The target is a DUF3887 domain-containing protein from Prevotellaceae, possibly a single domain of it.

Target sequence: MIELKHKKYIIGIVLFSALFMGCGQDHQARSLIKDFVKSDMSIEDFDILQWSDIQSAHFVSDSIIQVMRQRAVECRQVKPSTKYHQRTDDLKFIHVKYVTHKDTVKQTFYLDDAMTGIVSFKTD

Starting antibody Fv, numbered sequentially along each chain: VH: EVQLVESGGGLIQPGGSLRLSCAASGLTLSKYQISWVRQAPGKGLEWVSVLVTSGSTYYAGSVKGRFTISRDNSKNTLYLQMNSLRAEDTAVYYCARFDRSTGPDVWGQGTTVTVSS VL: DIQMTQSPSSLSASVGDRVTITCRASQSIGFNLNWYQQKPGKAPKLLIYAASLLFSGVPSRFSGSGSGTDFTLTISSLQPEDFATYYCQQLLSSTSWTFGPGTKVDIK

Predicted structure:
């Protein structure tokens, strides 16, 4: 009885850990982006139409990140005071398509390699 | 002075194997993303492979499964193991450093690989 | 994949001429574009990064412009040492570099 319950816990822990690692990273990245769109871009109402798979970006230079951040301010997509996460050498990126009122928006978001914060974004 | 020097090129028959080396001086290879780029005779530049600072490797579709990029930190040397070589692999092979600020800023002089019967 | 094209494929010009080379990306790459010079038998050299920024040691007669899909490399007054092939390269793609096919500049 106890050994059977322990085996079920071990199986459940392994399956949960595998699911948590895969689903957790996608969910974490998507949640960070939705929070950024809501808070930093001040878009309260939007509906996600599509997410891409999460991919690695190896060739995004510091100067390109600075250009993306500056462009976002120039286009009034974010405030000049917007805080971004510090970059890592490698980045993760994800494409998102969402709708606001009448407008469909396509954007690419770059995150640190561990997907703990938004490093930059661009409108496609 | 920062230098990358490729070696190990030569003449090989189709189906053969060859290992290229890229020796670095004036920089620590493990601190940079380093790529292999090739140029077929009379043709443009084609990216082949990258080894990133985390140790992950990525390949162009035309070489995936046949080529392996690796690094020996003690020798400060990057390698490209090329297996199942084909005539279309004939090219000058360069290694190039990706600088985080500017991109690919340091290139070696290249080593020539000829795959011919 | 992001495809890169260049125009013209080759040109002939005299010393002192203004030379303009264009590069087009199949989708927007923002400012993620580099320009390289390659002389026969030599490795490529970085000229311009982030579409318009001059790399260290590159003469000021070289300039880059553009964003999105359309980019231009300009040599304001061609010098004899500028005989070369020029490549654009996109750096936006996740795991690869894509080069344009090149523009050969011959001296008349």
């Amino acid at each position: 009885m106890i050994e059977l319950k322990h085996k079920k816990y071990i199986i459940g822990i392994v399956l949960f850990s595998a699911l948590f690692m895969g689903c957790g990273q996608d969910h974490q990245a998507r949640s960070l982006i939705k929070d950024f769109v809501k808070s930093d871009m001040s878009i309260e109402d939007f509906d996600i139409l599509q997410w891409s798979d999460i991919q690695s970006a190896h060739f995004v230079s510091d100067s390109i990140i600075q250009v993306m951040r500056q462009r976002a301010v120039e286009c009034r997509q974010v405030k000049p005071s917007t805080k971004y996460h510090q970059r890592t050498d490698d980045l993760k990126f994800i494409h998102v398509k969402y709708v606001t009122h009448k407008d469909t928006v396509k954007q690419t978001f770059y995150l640190d390699d561990a997907m703990t914060g938004i490093v930059s974004f661009k409108t496609d | 002075e920062v230098q990358l020097v490729e070696s190990g090129g030569g003449l090989i028959q189709p189906g053969g194997s060859l290992r290229l080396s890229c020796a670095a001086s004036g920089l620590t290879l493990s601190k940079y993303q380093i790529s292999w780029v090739r140029q077929a005779p009379g043709k443009g530049l084609e990216w082949v492979s990258v080894l990133v600072t985390s140790g992950s490797t990525y390949y162009a579709g035309s070489v995936k499964g046949r080529f392996t990029i690796s690094r020996d930190n003690s020798k400060n040397t990057l390698y490209l193991q090329m297996n199942s070589l084909r005539a279309e692999d004939t090219a000058v092979y360069y290694c190039a450093r990706f600088d985080r600020s500017t991109g690919p800023d340091v290139w070696g002089q290249g080593t020539t690989v000829t795959v011919s019967s | 994949d992001i495809q890169m094209t260049q125009s013209p494929s080759s040109l002939s010009a005299s010393v002192g001429d203004r030379v303009t080379i264009t590069c087009r990306a199949s989708q927007s790459i923002g400012f993620n574009l580099n320009w390289y010079q390659q002389k026969p038998g030599k490795a490529p050299k970085l000229l311009i990064y982030a579409a318009s920024l001059l790399f260290s040691g590159v003469p000021s007669r070289f300039s880059g412009s553009g964003s999105g899909t359309d980019f231009t490399l300009t040599i304001s007054s061609l010098q004899p040492e500028d005989f070369a092939t020029y490549y654009c390269q996109q750096l936006l793609s996740s795991t690869s570099w894509t080069f344009g096919p090149g523009t050969k500049v011959d001296i008349k």

All structures and outcomes here come from computation, not measurement.

Problem. VL F31, in CDR-L1, rests against V67 on a target helix. If we introduce VL F31Y, should we expect the binder to improve?

Solution. No, expect no meaningful change. Y31 still meets V67, and VL S94 gains a hydrogen bond to the backbone of target S56. The ring probably does the same job with or without a hydroxyl. The working design keeps F31.

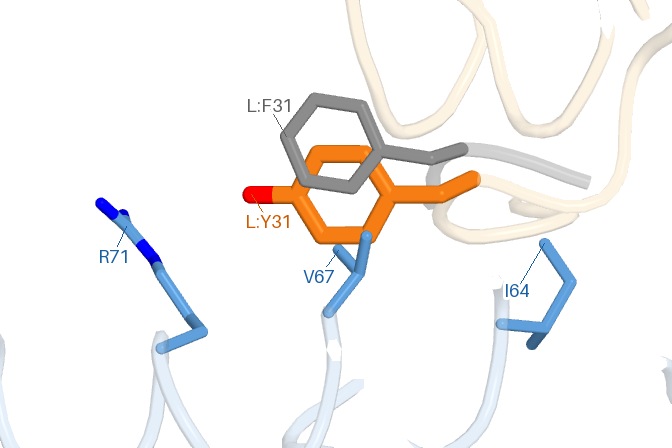
VL F31Y near target I64, V67 and R71, with the old side chain gray, the new one orange and target residues blue. Only one of the repeated predictions is pictured each time, with dashes for its possible hydrogen bonds; the description keeps to bonds found in a majority of the models.

Problem. VH S35 grazes target F59, VL S28 has no steady contact, and VL F31 meets target V67. True or false: VH S35L with VL S28Y/F31H strengthens predicted binding.

Solution. False; predicted binding weakens, and the swaps are dropped. The variant has no reliable pose, so its contacts cannot show which swap is responsible.

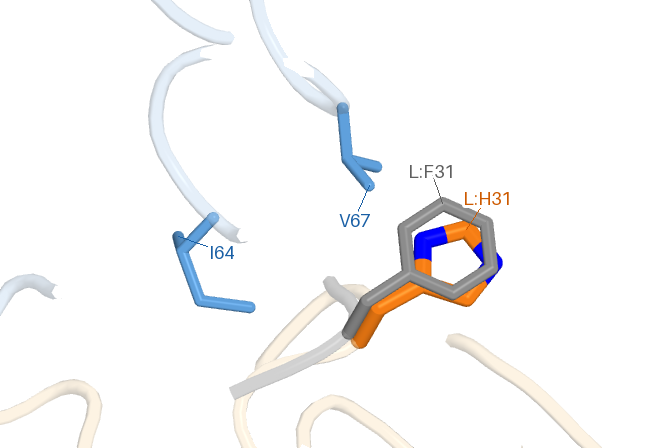
VL F31H, overlaid on the earlier design's pose, with target I64 and V67.

Problem. VH R100, in CDR-H3, forms salt bridges with target D62 and D89, bonds backbone to backbone with D62, and lies against the like-charged target R87. Label VH R100L as a predicted gain, loss or neutral.

Solution. Loss. No dependable pose emerges. Leucine cannot pair with the two aspartates, which likely costs more than escaping R87 saves. R100 stays.

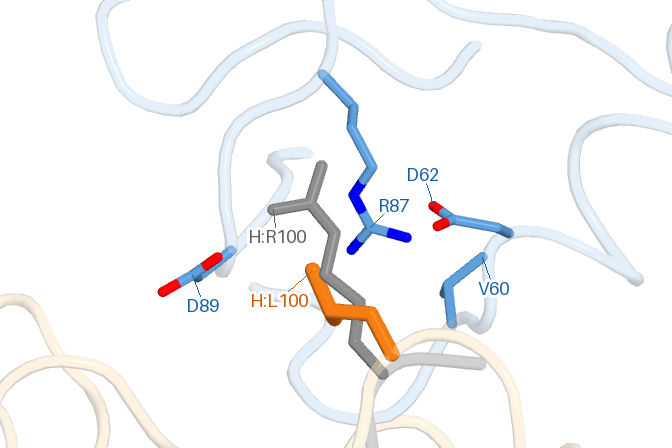
VH R100L with target V60, D62, R87 and D89.

Problem. VL W97, in CDR-L3, presses against F59 in a target loop. Would VL W97F disrupt binding?

Solution. Yes, binding is predicted to suffer, and the pose becomes uncertain. The smaller ring may cover F59 less fully, so the working design keeps tryptophan.

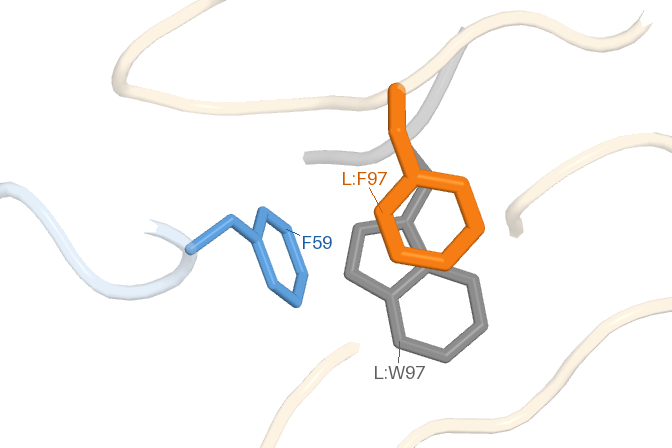
VL W97F with target F59.

Problem. VH R100 pairs with target D62 and D89, while VL L91 and S96 only brush target F59. Hypothetically, would VH R100F with VL L91G/S96T make binding worse or better?

Solution. Worse, by prediction, with no trustworthy pose. Losing the arginine's charge is a plausible cause, although the VL swaps may contribute. None is kept.

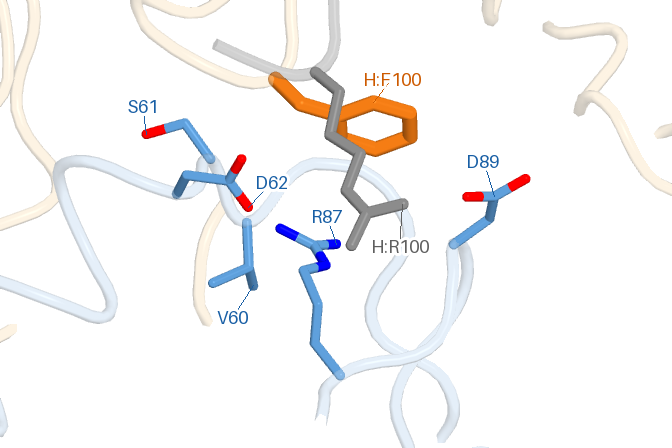
VH R100F with target V60, S61, D62, R87 and D89.

Problem. VH F98, in CDR-H3, sits against target F59. VL L91 skims that residue, and VL T95 skims both it and target S56. Would you expect VH F98Q with VL L91Y/T95A to loosen the binder's hold?

Solution. Yes, the modelled hold loosens, and the variant cannot be placed with confidence. Glutamine removes an aromatic partner of F59 and tyrosine might crowd it, but their effects cannot be separated. All three swaps are discarded.

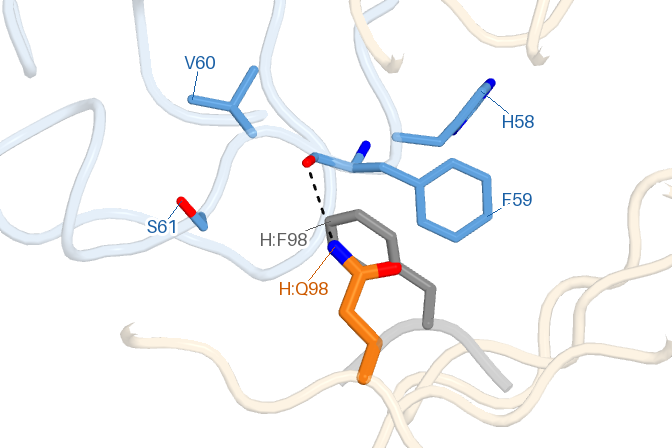
VH F98Q with target H58, F59, V60 and S61.

Problem. VH R100 bridges target D62 and D89. If we introduce VH R100Y, should we expect the binder to improve?

Solution. No, expect a decline, again without a settled pose. Tyrosine can donate a hydrogen bond but, like leucine and phenylalanine, has no positive charge. That charge appears to matter here, and R100 remains.

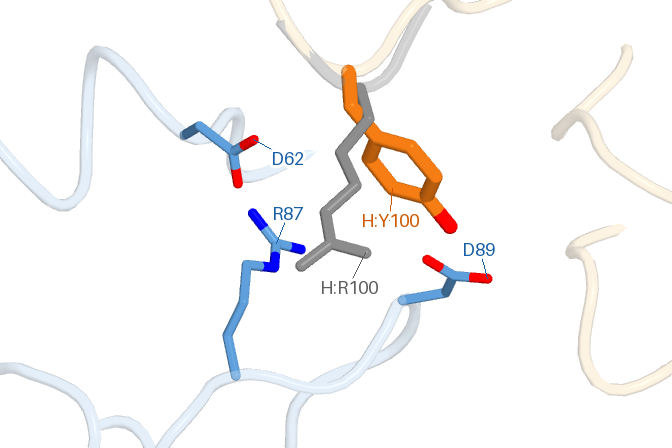
VH R100Y, overlaid on the earlier design's pose, with target D62, R87 and D89.

Problem. VL S93, in CDR-L3, makes only glancing contact with target F59. True or false: VL S93D strengthens predicted binding.

Solution. True, predicted binding improves. D93 lightly touches target F93 instead, while VL S94 loses its packing against that residue. These contacts do not explain the gain. S93D enters the working design.

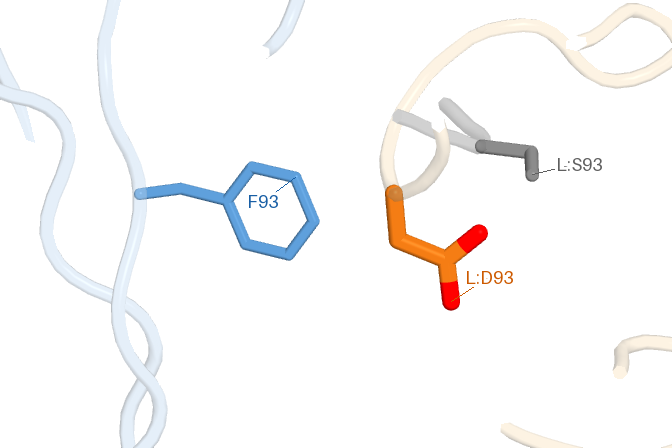
VL S93D with target F93.

Problem. VH V52, in CDR-H2, lies against H58 in the target loop. Label VH V52F as a predicted gain, loss or neutral.

Solution. Loss, and a large one, with no reliable pose. A phenyl ring may be too bulky for the space valine fills beside H58. V52 stays.

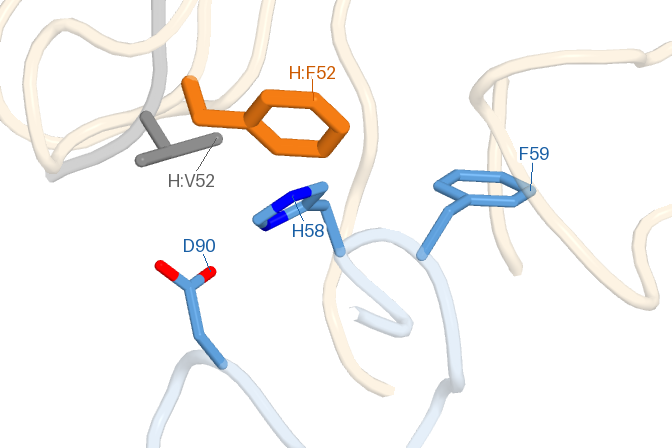
VH V52F with target H58, F59 and D90.

Problem. In the working design, VL F31 contacts target V67 and R71, VL N32 contacts target I64, and VL L92 contacts target V60, Y110 and K122. Would VL F31Y/N32Q/L92D disrupt binding?

Solution. No, it greatly enhances predicted binding. Y31 keeps both contacts. Q32 stays against I64 and adds a hydrogen bond to Y110, while D92 trades leucine's packing for a salt bridge with K122. Elsewhere, VH Q33 gains contact with target F59 and VL S94 regains target F93. VH T53 loses a hydrogen bond to target D89, and VL T95 leaves target H58.

Glutamine's longer reach and aspartate's charge plausibly suit the polar side chains on the target's strands. F31Y alone changed little earlier, which points toward the other swaps, but neither is tested alone. All three join the working design.

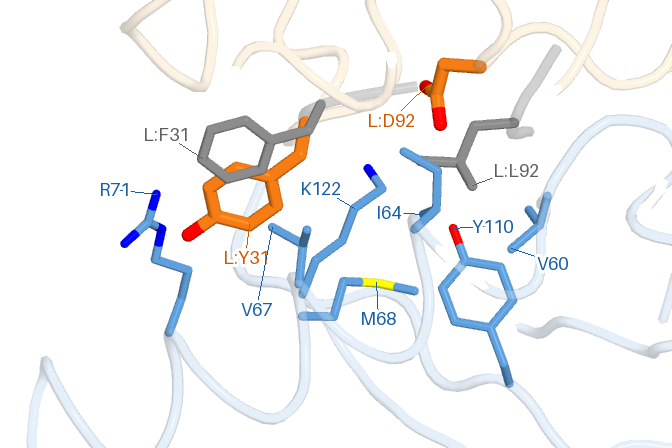
VL F31Y/L92D with target V60, I64, V67, M68, R71, Y110 and K122.

Problem. In this updated design, VH V52 still rests on target H58. Hypothetically, would VH V52F now make binding worse or better?

Solution. Much worse, by prediction. F52 still touches H58, and VL Q32 gains a hydrogen bond to target K122, but VH Q33 loses contact with target F59. The larger ring may nudge the target loop out of its seat. The swap is rejected.

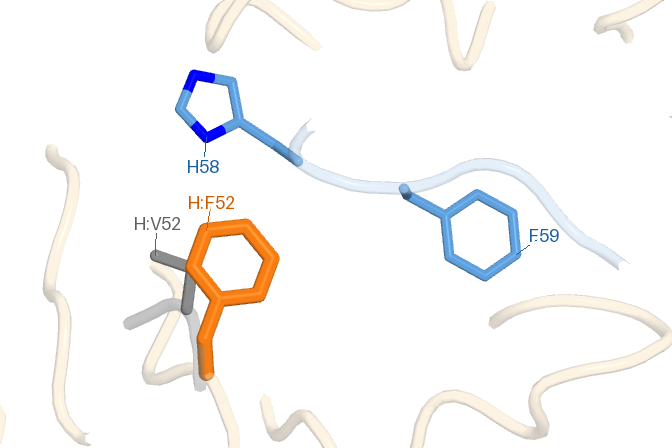
VH V52F with target H58 and F59.

Problem. VH V52 meets target H58, VH T102 grazes target S61 and S63, and VL W97 meets target F59. Would you expect VH V52F/T102Y with VL W97F to loosen the hold?

Solution. Yes, the predicted hold loosens sharply. F52 and F97 keep their partners, and Y102 grazes only S61. However, VH Q33 no longer packs against target H58, VH F98 leaves target S61, and VH S101 loses its backbone-to-backbone bond with target S63. V52F alone could account for a drop this large, so the other swaps are hard to judge. None is kept.

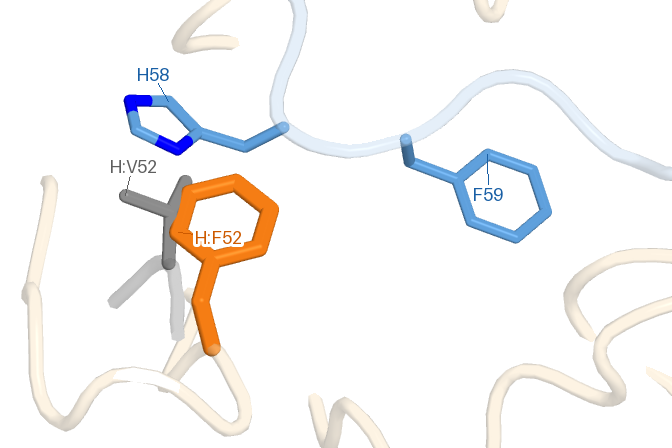
VH V52F beside target H58 and F59.

Problem. VH S101, in CDR-H3, hydrogen-bonds through its backbone to target S63. If we introduce VH S101P, should we expect the binder to improve?

Solution. No, expect about the same binding. P101 preserves those bonds, and VL S94 adds one to the backbone of target S56. This position seems to work through its main chain, presumably the carbonyl, since proline has no amide hydrogen. The working design retains serine.

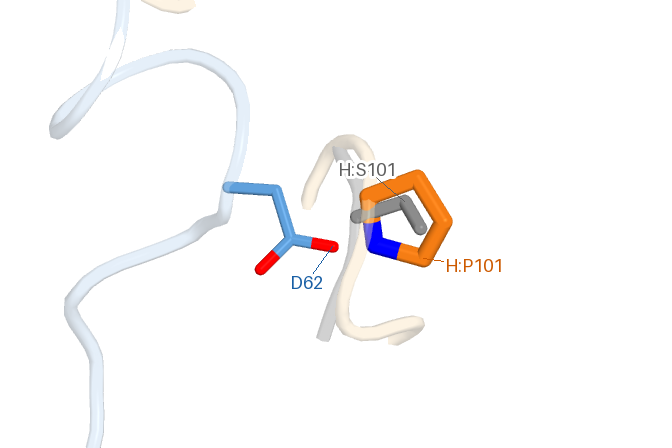
VH S101P with target D62.

Problem. VL A50, in CDR-L2, nestles against I64 on the target helix. True or false: VL A50S strengthens predicted binding.

Solution. False; predicted binding gets weaker. S50 forms a hydrogen bond to target S63 but gives up the I64 contact. The new bond apparently does not repay the lost nonpolar packing, so A50 stays.

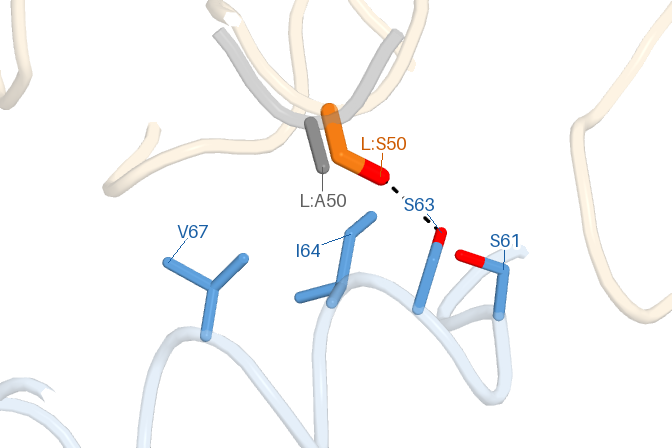
VL A50S with target S61, S63, I64 and V67.

The best design overall comes from round 10 and carries VL F31Y/N32Q/L92D/S93D. Its modelled interface is confident, and it is predicted to bind far better than the start.

Final sequence: VH: EVQLVESGGGLIQPGGSLRLSCAASGLTLSKYQISWVRQAPGKGLEWVSVLVTSGSTYYAGSVKGRFTISRDNSKNTLYLQMNSLRAEDTAVYYCARFDRSTGPDVWGQGTTVTVSS VL: DIQMTQSPSSLSASVGDRVTITCRASQSIGYQLNWYQQKPGKAPKLLIYAASLLFSGVPSRFSGSGSGTDFTLTISSLQPEDFATYYCQQLDDSTSWTFGPGTKVDIK

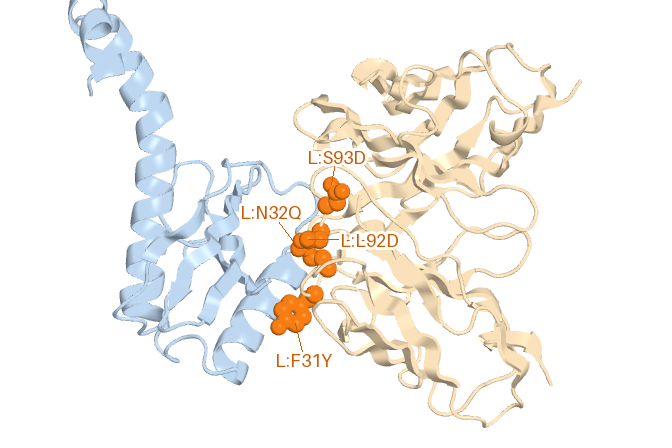
The final complex, with the target pale blue, the binder pale orange and side chains that differ from the start as orange spheres.

The predictions favor a close, largely nonpolar fit around the target's H58 and F59, with compact VH V52 beside the histidine and VH F98 and VL W97 against the phenylalanine. Target D62 and D89 call for a positive partner, supplied by VH R100. Along the target helix, S63 takes backbone bonds from VH 101, I64 suits the small nonpolar VL A50, and V67 accepts phenylalanine or tyrosine at VL 31.

On the target's strands, the favored combination offers Y110 a hydrogen bond from VL Q32 and K122 a negative charge from VL D92. Aspartate is also preferred at VL 93, for unclear reasons. The swaps to avoid are those that put a bulky ring at VH 52, remove the charge at VH 100, shrink the ring at VL 97 or make VL 50 polar.